User: The target is a DUF306 domain-containing protein from Corynebacterium, possibly just one domain of it.

Target sequence: MLSLLLLLPGCGIISGGRNEALDGTWRFQDFGASAGPSSGNPGLIVTMTLDAGDVSGSTGVNSYQGTYTWKANGFFKFDELAVTERGGAPAAMVFERRFLDSIEDVRSYELVDTKLRLGDGDGGELLVFAPVP

Starting antibody Fv: VH: EVQLQESGPSLVKPSQTLSLTCSVTGDSVSSGQWSWIRKFPGNKLEYMGYIYLNGITYYHPSLKSRISITRDTSKNQHYLQLSSVTTEDTATYYCANLNRGYWGEGTLVTVSA VL: DIVLTQSPATLSVTPGDSVSLSCRASQSVSNDLHWYQQKSHESPRLLIKYAKRLMSGIPSRFSGSGSGTDFTLSINSVETEDFGMYFCQQDFDTPYTFGGGTKLEIK

How does this design sit?

Reply: All structures and outcomes here are computed predictions, not measurements. With each chain numbered sequentially, the heavy-chain loops surround the target's Asp120–Gly123 loop, while the light-chain loops meet its Lys71, Phe75, Lys77, Asp105 and Arg107. This design is the first template, the running best on which each step builds.

User: What do heavy-chain Tyr52→Trp, Asn54→Ile and Ile56→Met do?

Reply: Predicted binding is sharply reduced, and no reliable pose emerges. In CDR-H2, Tyr52 lies against target Gly121 and Asp122 and hydrogen-bonds to the Gly123 backbone, while the others graze target Leu2. Trp may fit poorly, but the edits are not separated.

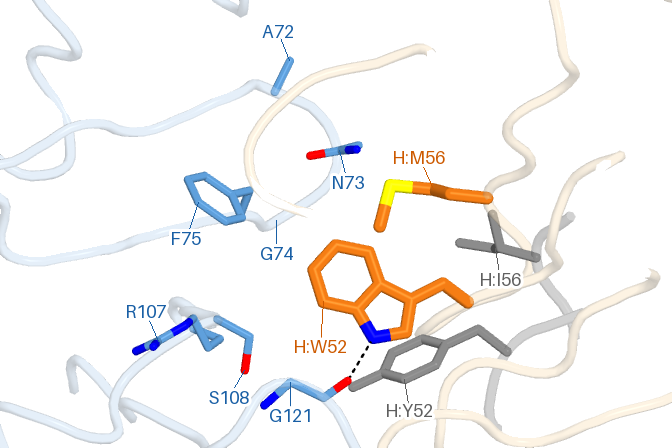
Heavy-chain Tyr52→Trp and Ile56→Met near target Asn73, Phe75 and Gly121, with old side chains gray, new ones orange and target residues blue. Only one of the repeated predictions is pictured each time, with dashes for its possible hydrogen bonds; some don't hold up in repeat predictions, and the text doesn't count them.

User: And heavy-chain Tyr52→Gly with light-chain Asp32→Trp?

Reply: Predicted affinity is far lower, with the pose uncertain. Gly removes the ring, and Trp cannot make Asp32's salt bridges from CDR-L1 to target Lys77 and Arg107. Either loss could matter.

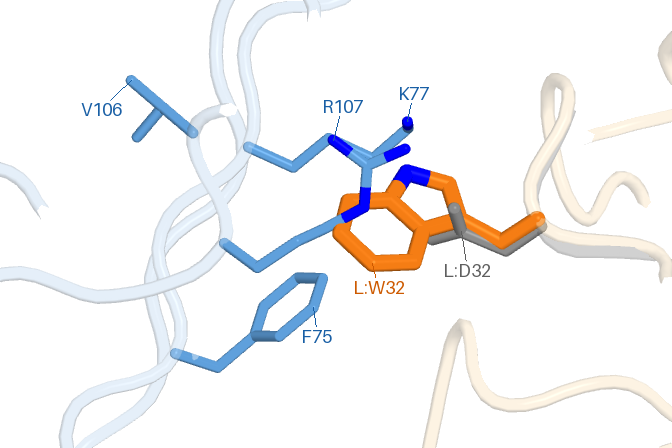
Light-chain Asp32→Trp, overlaid on the template's pose, beside target Lys77 and Arg107.

User: What about heavy-chain Gln33→Leu?

Reply: Predicted binding is essentially unchanged, so the template stays. This CDR-H1 residue hydrogen-bonds to target Asp122 through its backbone, which Leu does too.

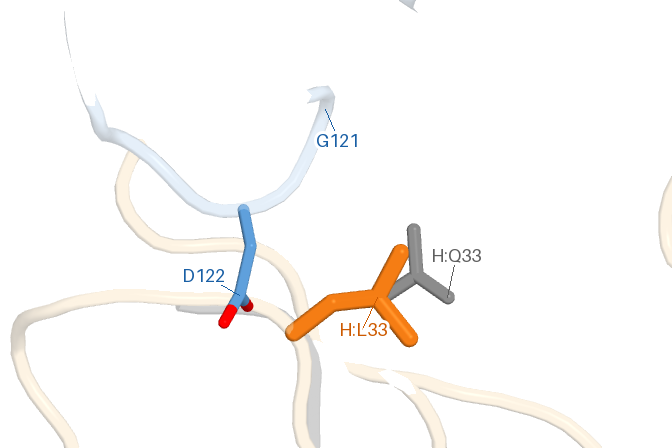
Heavy-chain Gln33→Leu beside target Gly121 and Asp122.

User: Heavy-chain Gly32→Met with light-chain Thr94→Ser?

Reply: The pair is predicted to weaken binding greatly, leaving no trustworthy pose. Gly32 only brushes target Asp122, and Thr94 has no lasting contact. Nonpolar Met may be a poor neighbor for that acid, though the contacts do not settle it.

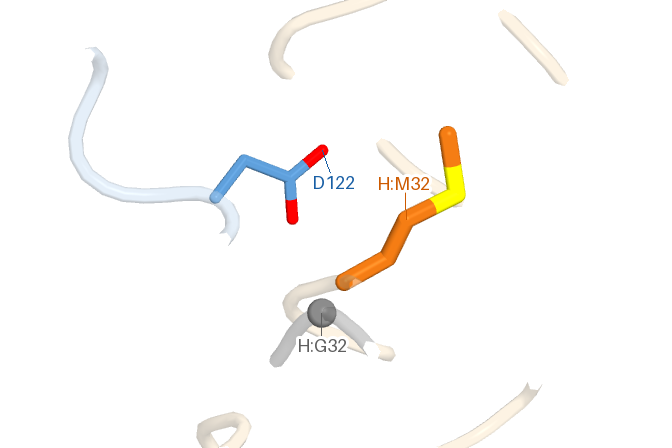
Heavy-chain Gly32→Met beside target Asp122.

User: How do heavy-chain Tyr52→Val and Asn99→Thr fare?

Reply: This variant is predicted to bind much more weakly and cannot be placed reliably. Tyr52 and CDR-H3's Asn99 both rest on target Asp122, and β-branched replacements may follow that loop less well.

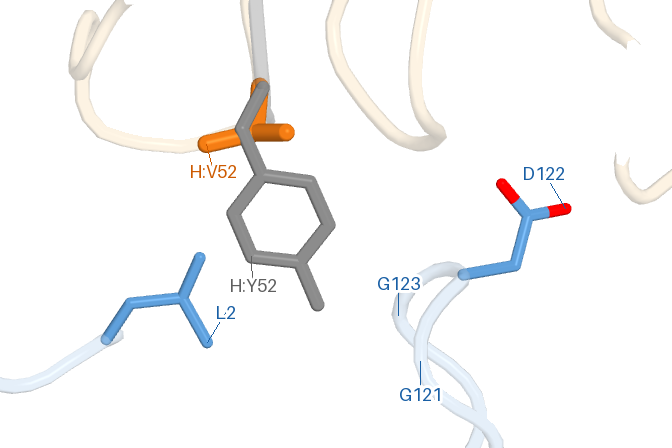
Heavy-chain Tyr52→Val, overlaid on the template's pose, near target Gly121, Asp122 and Gly123.

User: Heavy-chain Tyr52→Leu with light-chain Asp32→Tyr?

Reply: Predicted binding is greatly reduced, without a dependable pose. Leu lacks the hydroxyl of Tyr52, and an aromatic ring again replaces the charge facing target Lys77 and Arg107. The two effects remain entangled.

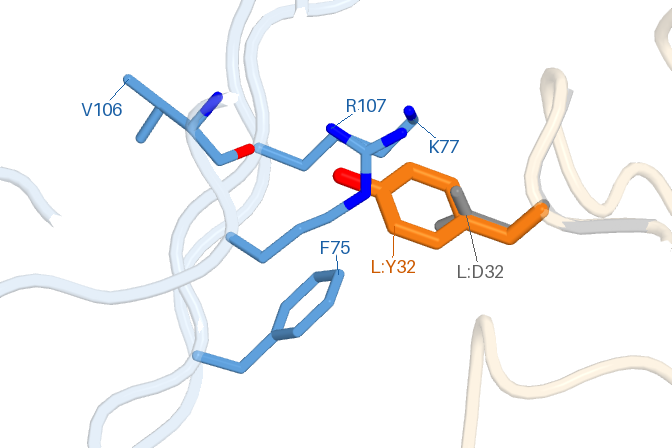
Light-chain Asp32→Tyr, overlaid on the template's pose, beside target Lys77 and Arg107.

User: What does light-chain Tyr50→Val do alone?

Reply: It is predicted to weaken binding severely, and the pose becomes uncertain. Tyr50 in CDR-L2 lies against target Arg107. An aromatic face suits arginine's flat, charged group, and Val is probably too small to substitute.

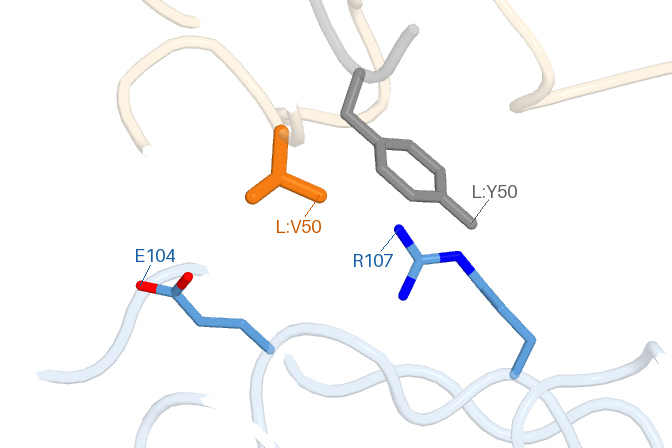
Light-chain Tyr50→Val near target Glu104 and Arg107.

User: And heavy-chain Tyr50→Phe with light-chain Thr94→Ile?

Reply: Predicted affinity is much lower, with no convincing pose. Each edit removes a hydroxyl, but this Tyr50 only skims target Asn73 and Thr94 has no steady partner, so the contacts do not explain the drop.

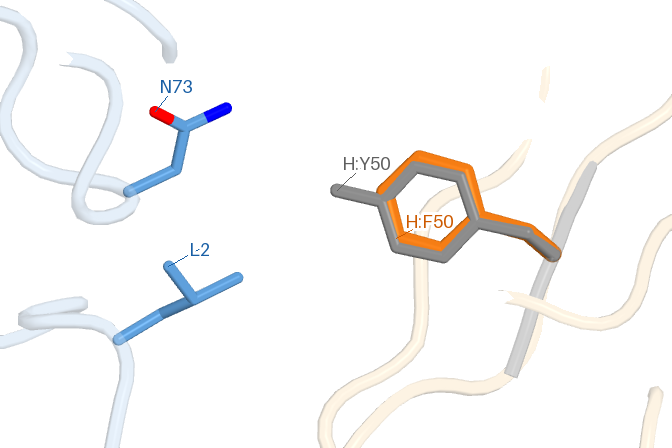
Heavy-chain Tyr50→Phe, overlaid on the template's pose, near target Leu2 and Asn73.

User: What about heavy-chain Asn99→Phe?

Reply: Predicted binding is improved, and this becomes the template. Asn rests only on target Asp122, whereas Phe also reaches Asp120. The broader coverage apparently outweighs losing heavy-chain Arg100's hydrogen bond to the Asp122 backbone.

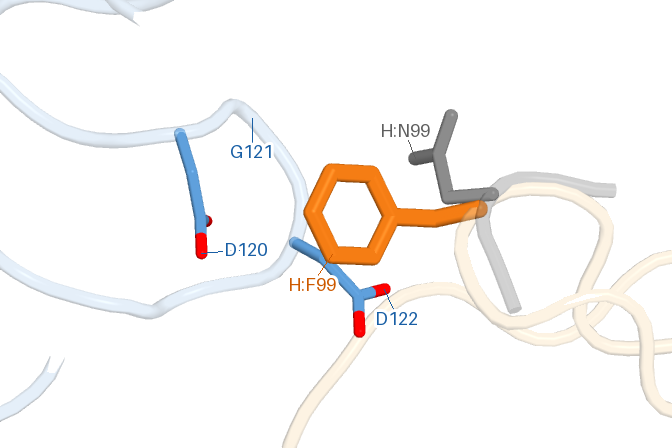
Heavy-chain Asn99→Phe beside target Asp120, Gly121 and Asp122.

User: Heavy-chain Gly32→Arg with light-chain Val29→Ala?

Reply: Together they are predicted to strengthen binding, and both join the template. Where Gly scarcely reaches target Asp122, Arg presses against it and hydrogen-bonds to its backbone, while heavy-chain Tyr52 loses its packing there. Neither Val29 nor Ala holds a target contact, so Arg, a natural partner for an acid, is the likelier cause, though it is not tested alone.

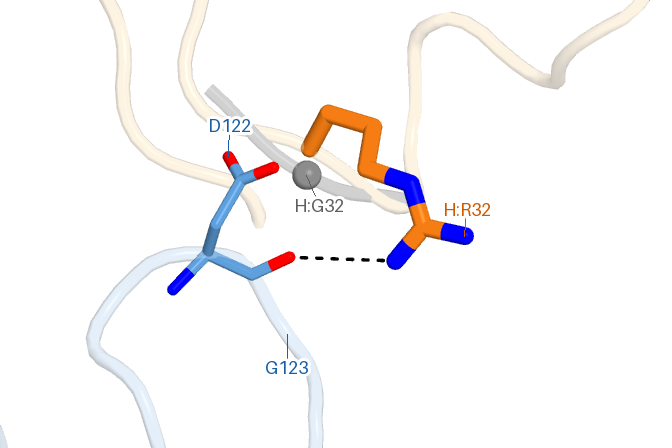
Heavy-chain Gly32→Arg beside target Asp122 and Gly123.

User: Heavy-chain Ser31→Ala with light-chain Tyr50→Ser?

Reply: Predicted affinity is far lower. Position 31 grazes the target loop either way, but Ser50 hardly reaches target Arg107. Light-chain Asn31 also loses its hydrogen bond to Arg107, and light-chain Phe92 lets go of target Lys71 and Phe75. As with Val, losing the ring plausibly unsettles this side.

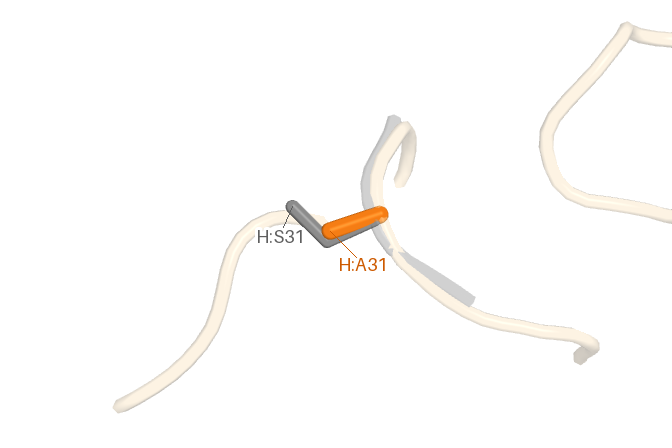
Heavy-chain Ser31→Ala, with no target residue near enough to draw.

User: Heavy-chain Gln33→Leu with light-chain Phe92→Tyr?

Reply: Predicted binding is about the same, and neither edit is kept. Leu33 retains its backbone bond. In CDR-L3, Tyr92, like Phe, lies against target Phe75 and Lys77 and bonds through its backbone to Lys71. Heavy-chain Arg32 trades its hydrogen bond to the target's Asp122 backbone for a salt bridge.

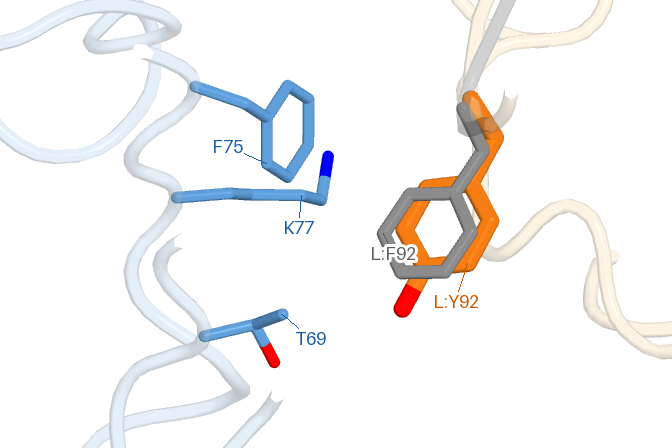
Light-chain Phe92→Tyr beside target Thr69, Phe75 and Lys77.

User: And heavy-chain Gln33→Leu alone on this template?

Reply: Predicted affinity hardly moves, so the template stands. The backbone bond to target Asp122 persists and heavy-chain Arg32 makes the same trade, while heavy-chain Leu53 slips off target Gly123.

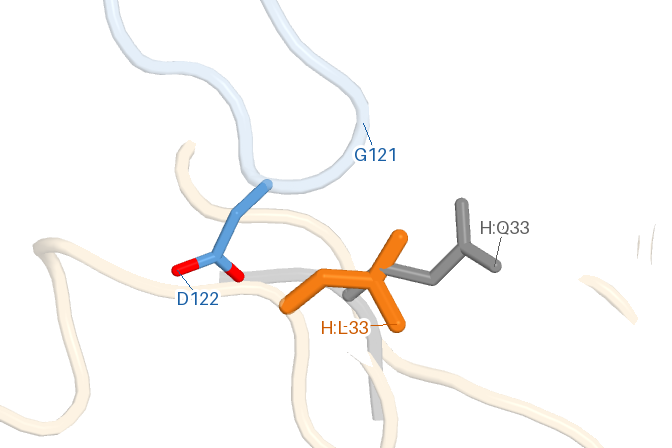
Heavy-chain Gln33→Leu near target Gly121 and Asp122.

User: What about heavy-chain Gln33→Leu and Tyr52→Asn with light-chain Phe92→Tyr?

Reply: This variant is predicted to bind more tightly, and all three edits enter the template. Leu33 and Tyr92 keep the earlier contacts, and heavy-chain Arg32 forms the salt bridge to target Asp122. Those two edits are neutral without Asn52, which points to it as the difference. Yet Tyr52 by now only brushes target Gly121 and Gly123, and Asn has no stable contact, so the gain is unexplained. The earlier losses involving position 52 all include other edits and come while its ring still rests on the loop.

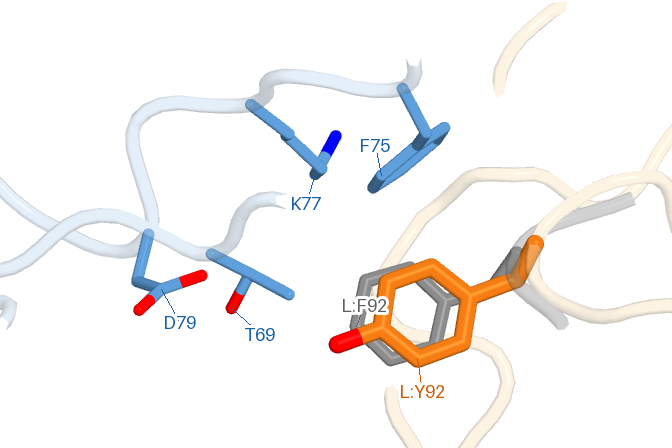
Light-chain Phe92→Tyr near target Phe75, Lys77 and Asp79.

User: Heavy-chain Arg32→Val and Asn97→His with light-chain Arg53→Asn?

Reply: Predicted binding is drastically reduced, and no clear pose remains. In the template, Arg32 pairs with target Asp122, Asn97 hydrogen-bonds to it, and Arg53 pairs with target Asp105. Removing positive charge opposite these acids is a plausible cause, but no single edit can be blamed.

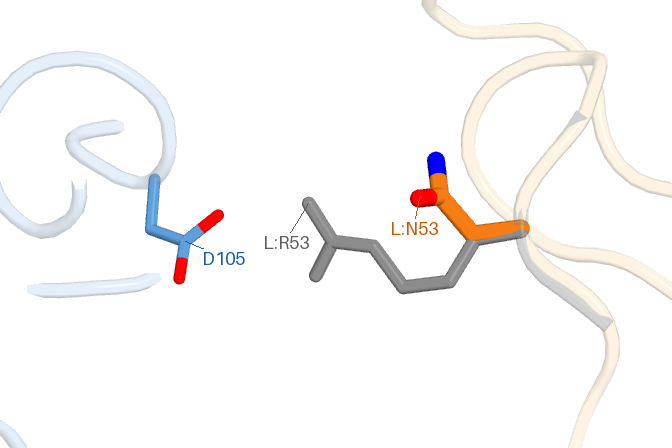
Light-chain Arg53→Asn, overlaid on the template's pose, beside target Asp105.

User: Heavy-chain Phe99→Asn with light-chain Asp93→His?

Reply: These are predicted to weaken binding, so the template holds. Asn99 gains a hydrogen bond to target Asp122 but gives up Asp120, and His93 offers target Lys71 a hydrogen bond in place of a salt bridge. Heavy-chain Arg32 loses its salt bridge and light-chain Asn31 its bond to target Arg107, although light-chain Arg53 picks up target Glu104. The result fits the earlier preference for Phe99, but His may contribute.

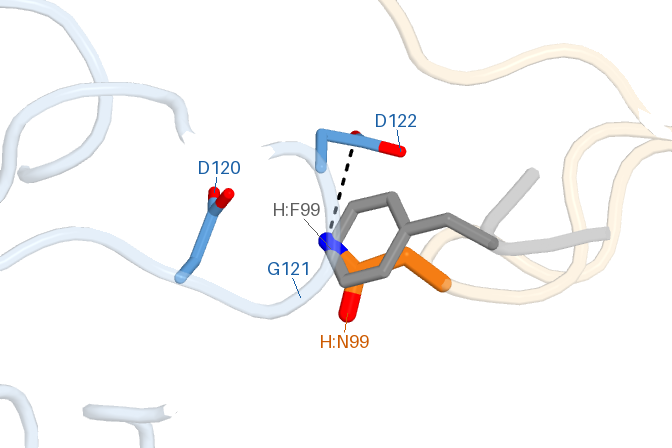
Heavy-chain Phe99→Asn beside target Asp120, Gly121 and Asp122.

User: Which design comes out best overall?

Reply: The one carrying heavy-chain Gly32→Arg, Gln33→Leu, Tyr52→Asn and Asn99→Phe with light-chain Val29→Ala and Phe92→Tyr. It is predicted to bind far more tightly than the start, with a confidently modelled interface.

Final sequences: VH: EVQLQESGPSLVKPSQTLSLTCSVTGDSVSSRLWSWIRKFPGNKLEYMGYINLNGITYYHPSLKSRISITRDTSKNQHYLQLSSVTTEDTATYYCANLFRGYWGEGTLVTVSA VL: DIVLTQSPATLSVTPGDSVSLSCRASQSASNDLHWYQQKSHESPRLLIKYAKRLMSGIPSRFSGSGSGTDFTLSINSVETEDFGMYFCQQDYDTPYTFGGGTKLEIK

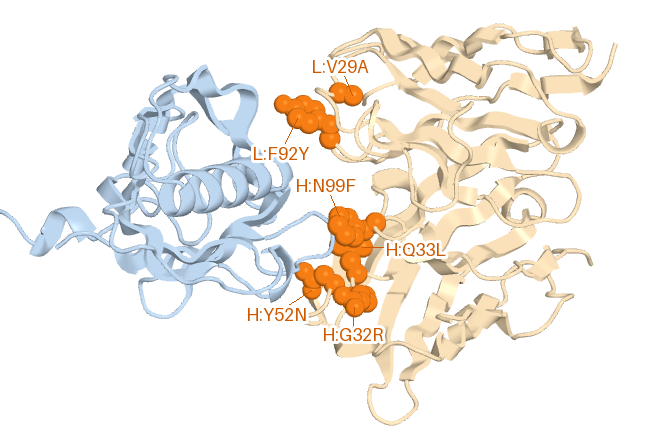
The final complex, with the target pale blue, the binder pale orange and side chains that differ from the start as orange spheres.

User: What does this target want from a binder?

Reply: The predictions favor surrounding target Asp122 with positive charge and hydrogen bonds, here from heavy-chain Arg32, Arg100, Asn97 and the backbone of residue 33, whose side chain can be Gln or Leu. They also favor an aromatic ring at heavy-chain 99 covering target Asp120 to Asp122. With Arg32 and Phe99 present, heavy-chain 52 can be a small polar Asn.

On the light-chain side, they favor Tyr50 against target Arg107, Phe or Tyr at 92 against target Phe75 and Lys77, and complementary charges: Asp32 for target Lys77 and Arg107, Asp93 for Lys71, and Arg53 for Asp105.

The clearest thing to avoid is shrinking light-chain Tyr50. Removing those charges or editing light-chain Thr94 also accompanies weaker predicted binding, though only in combination with other edits.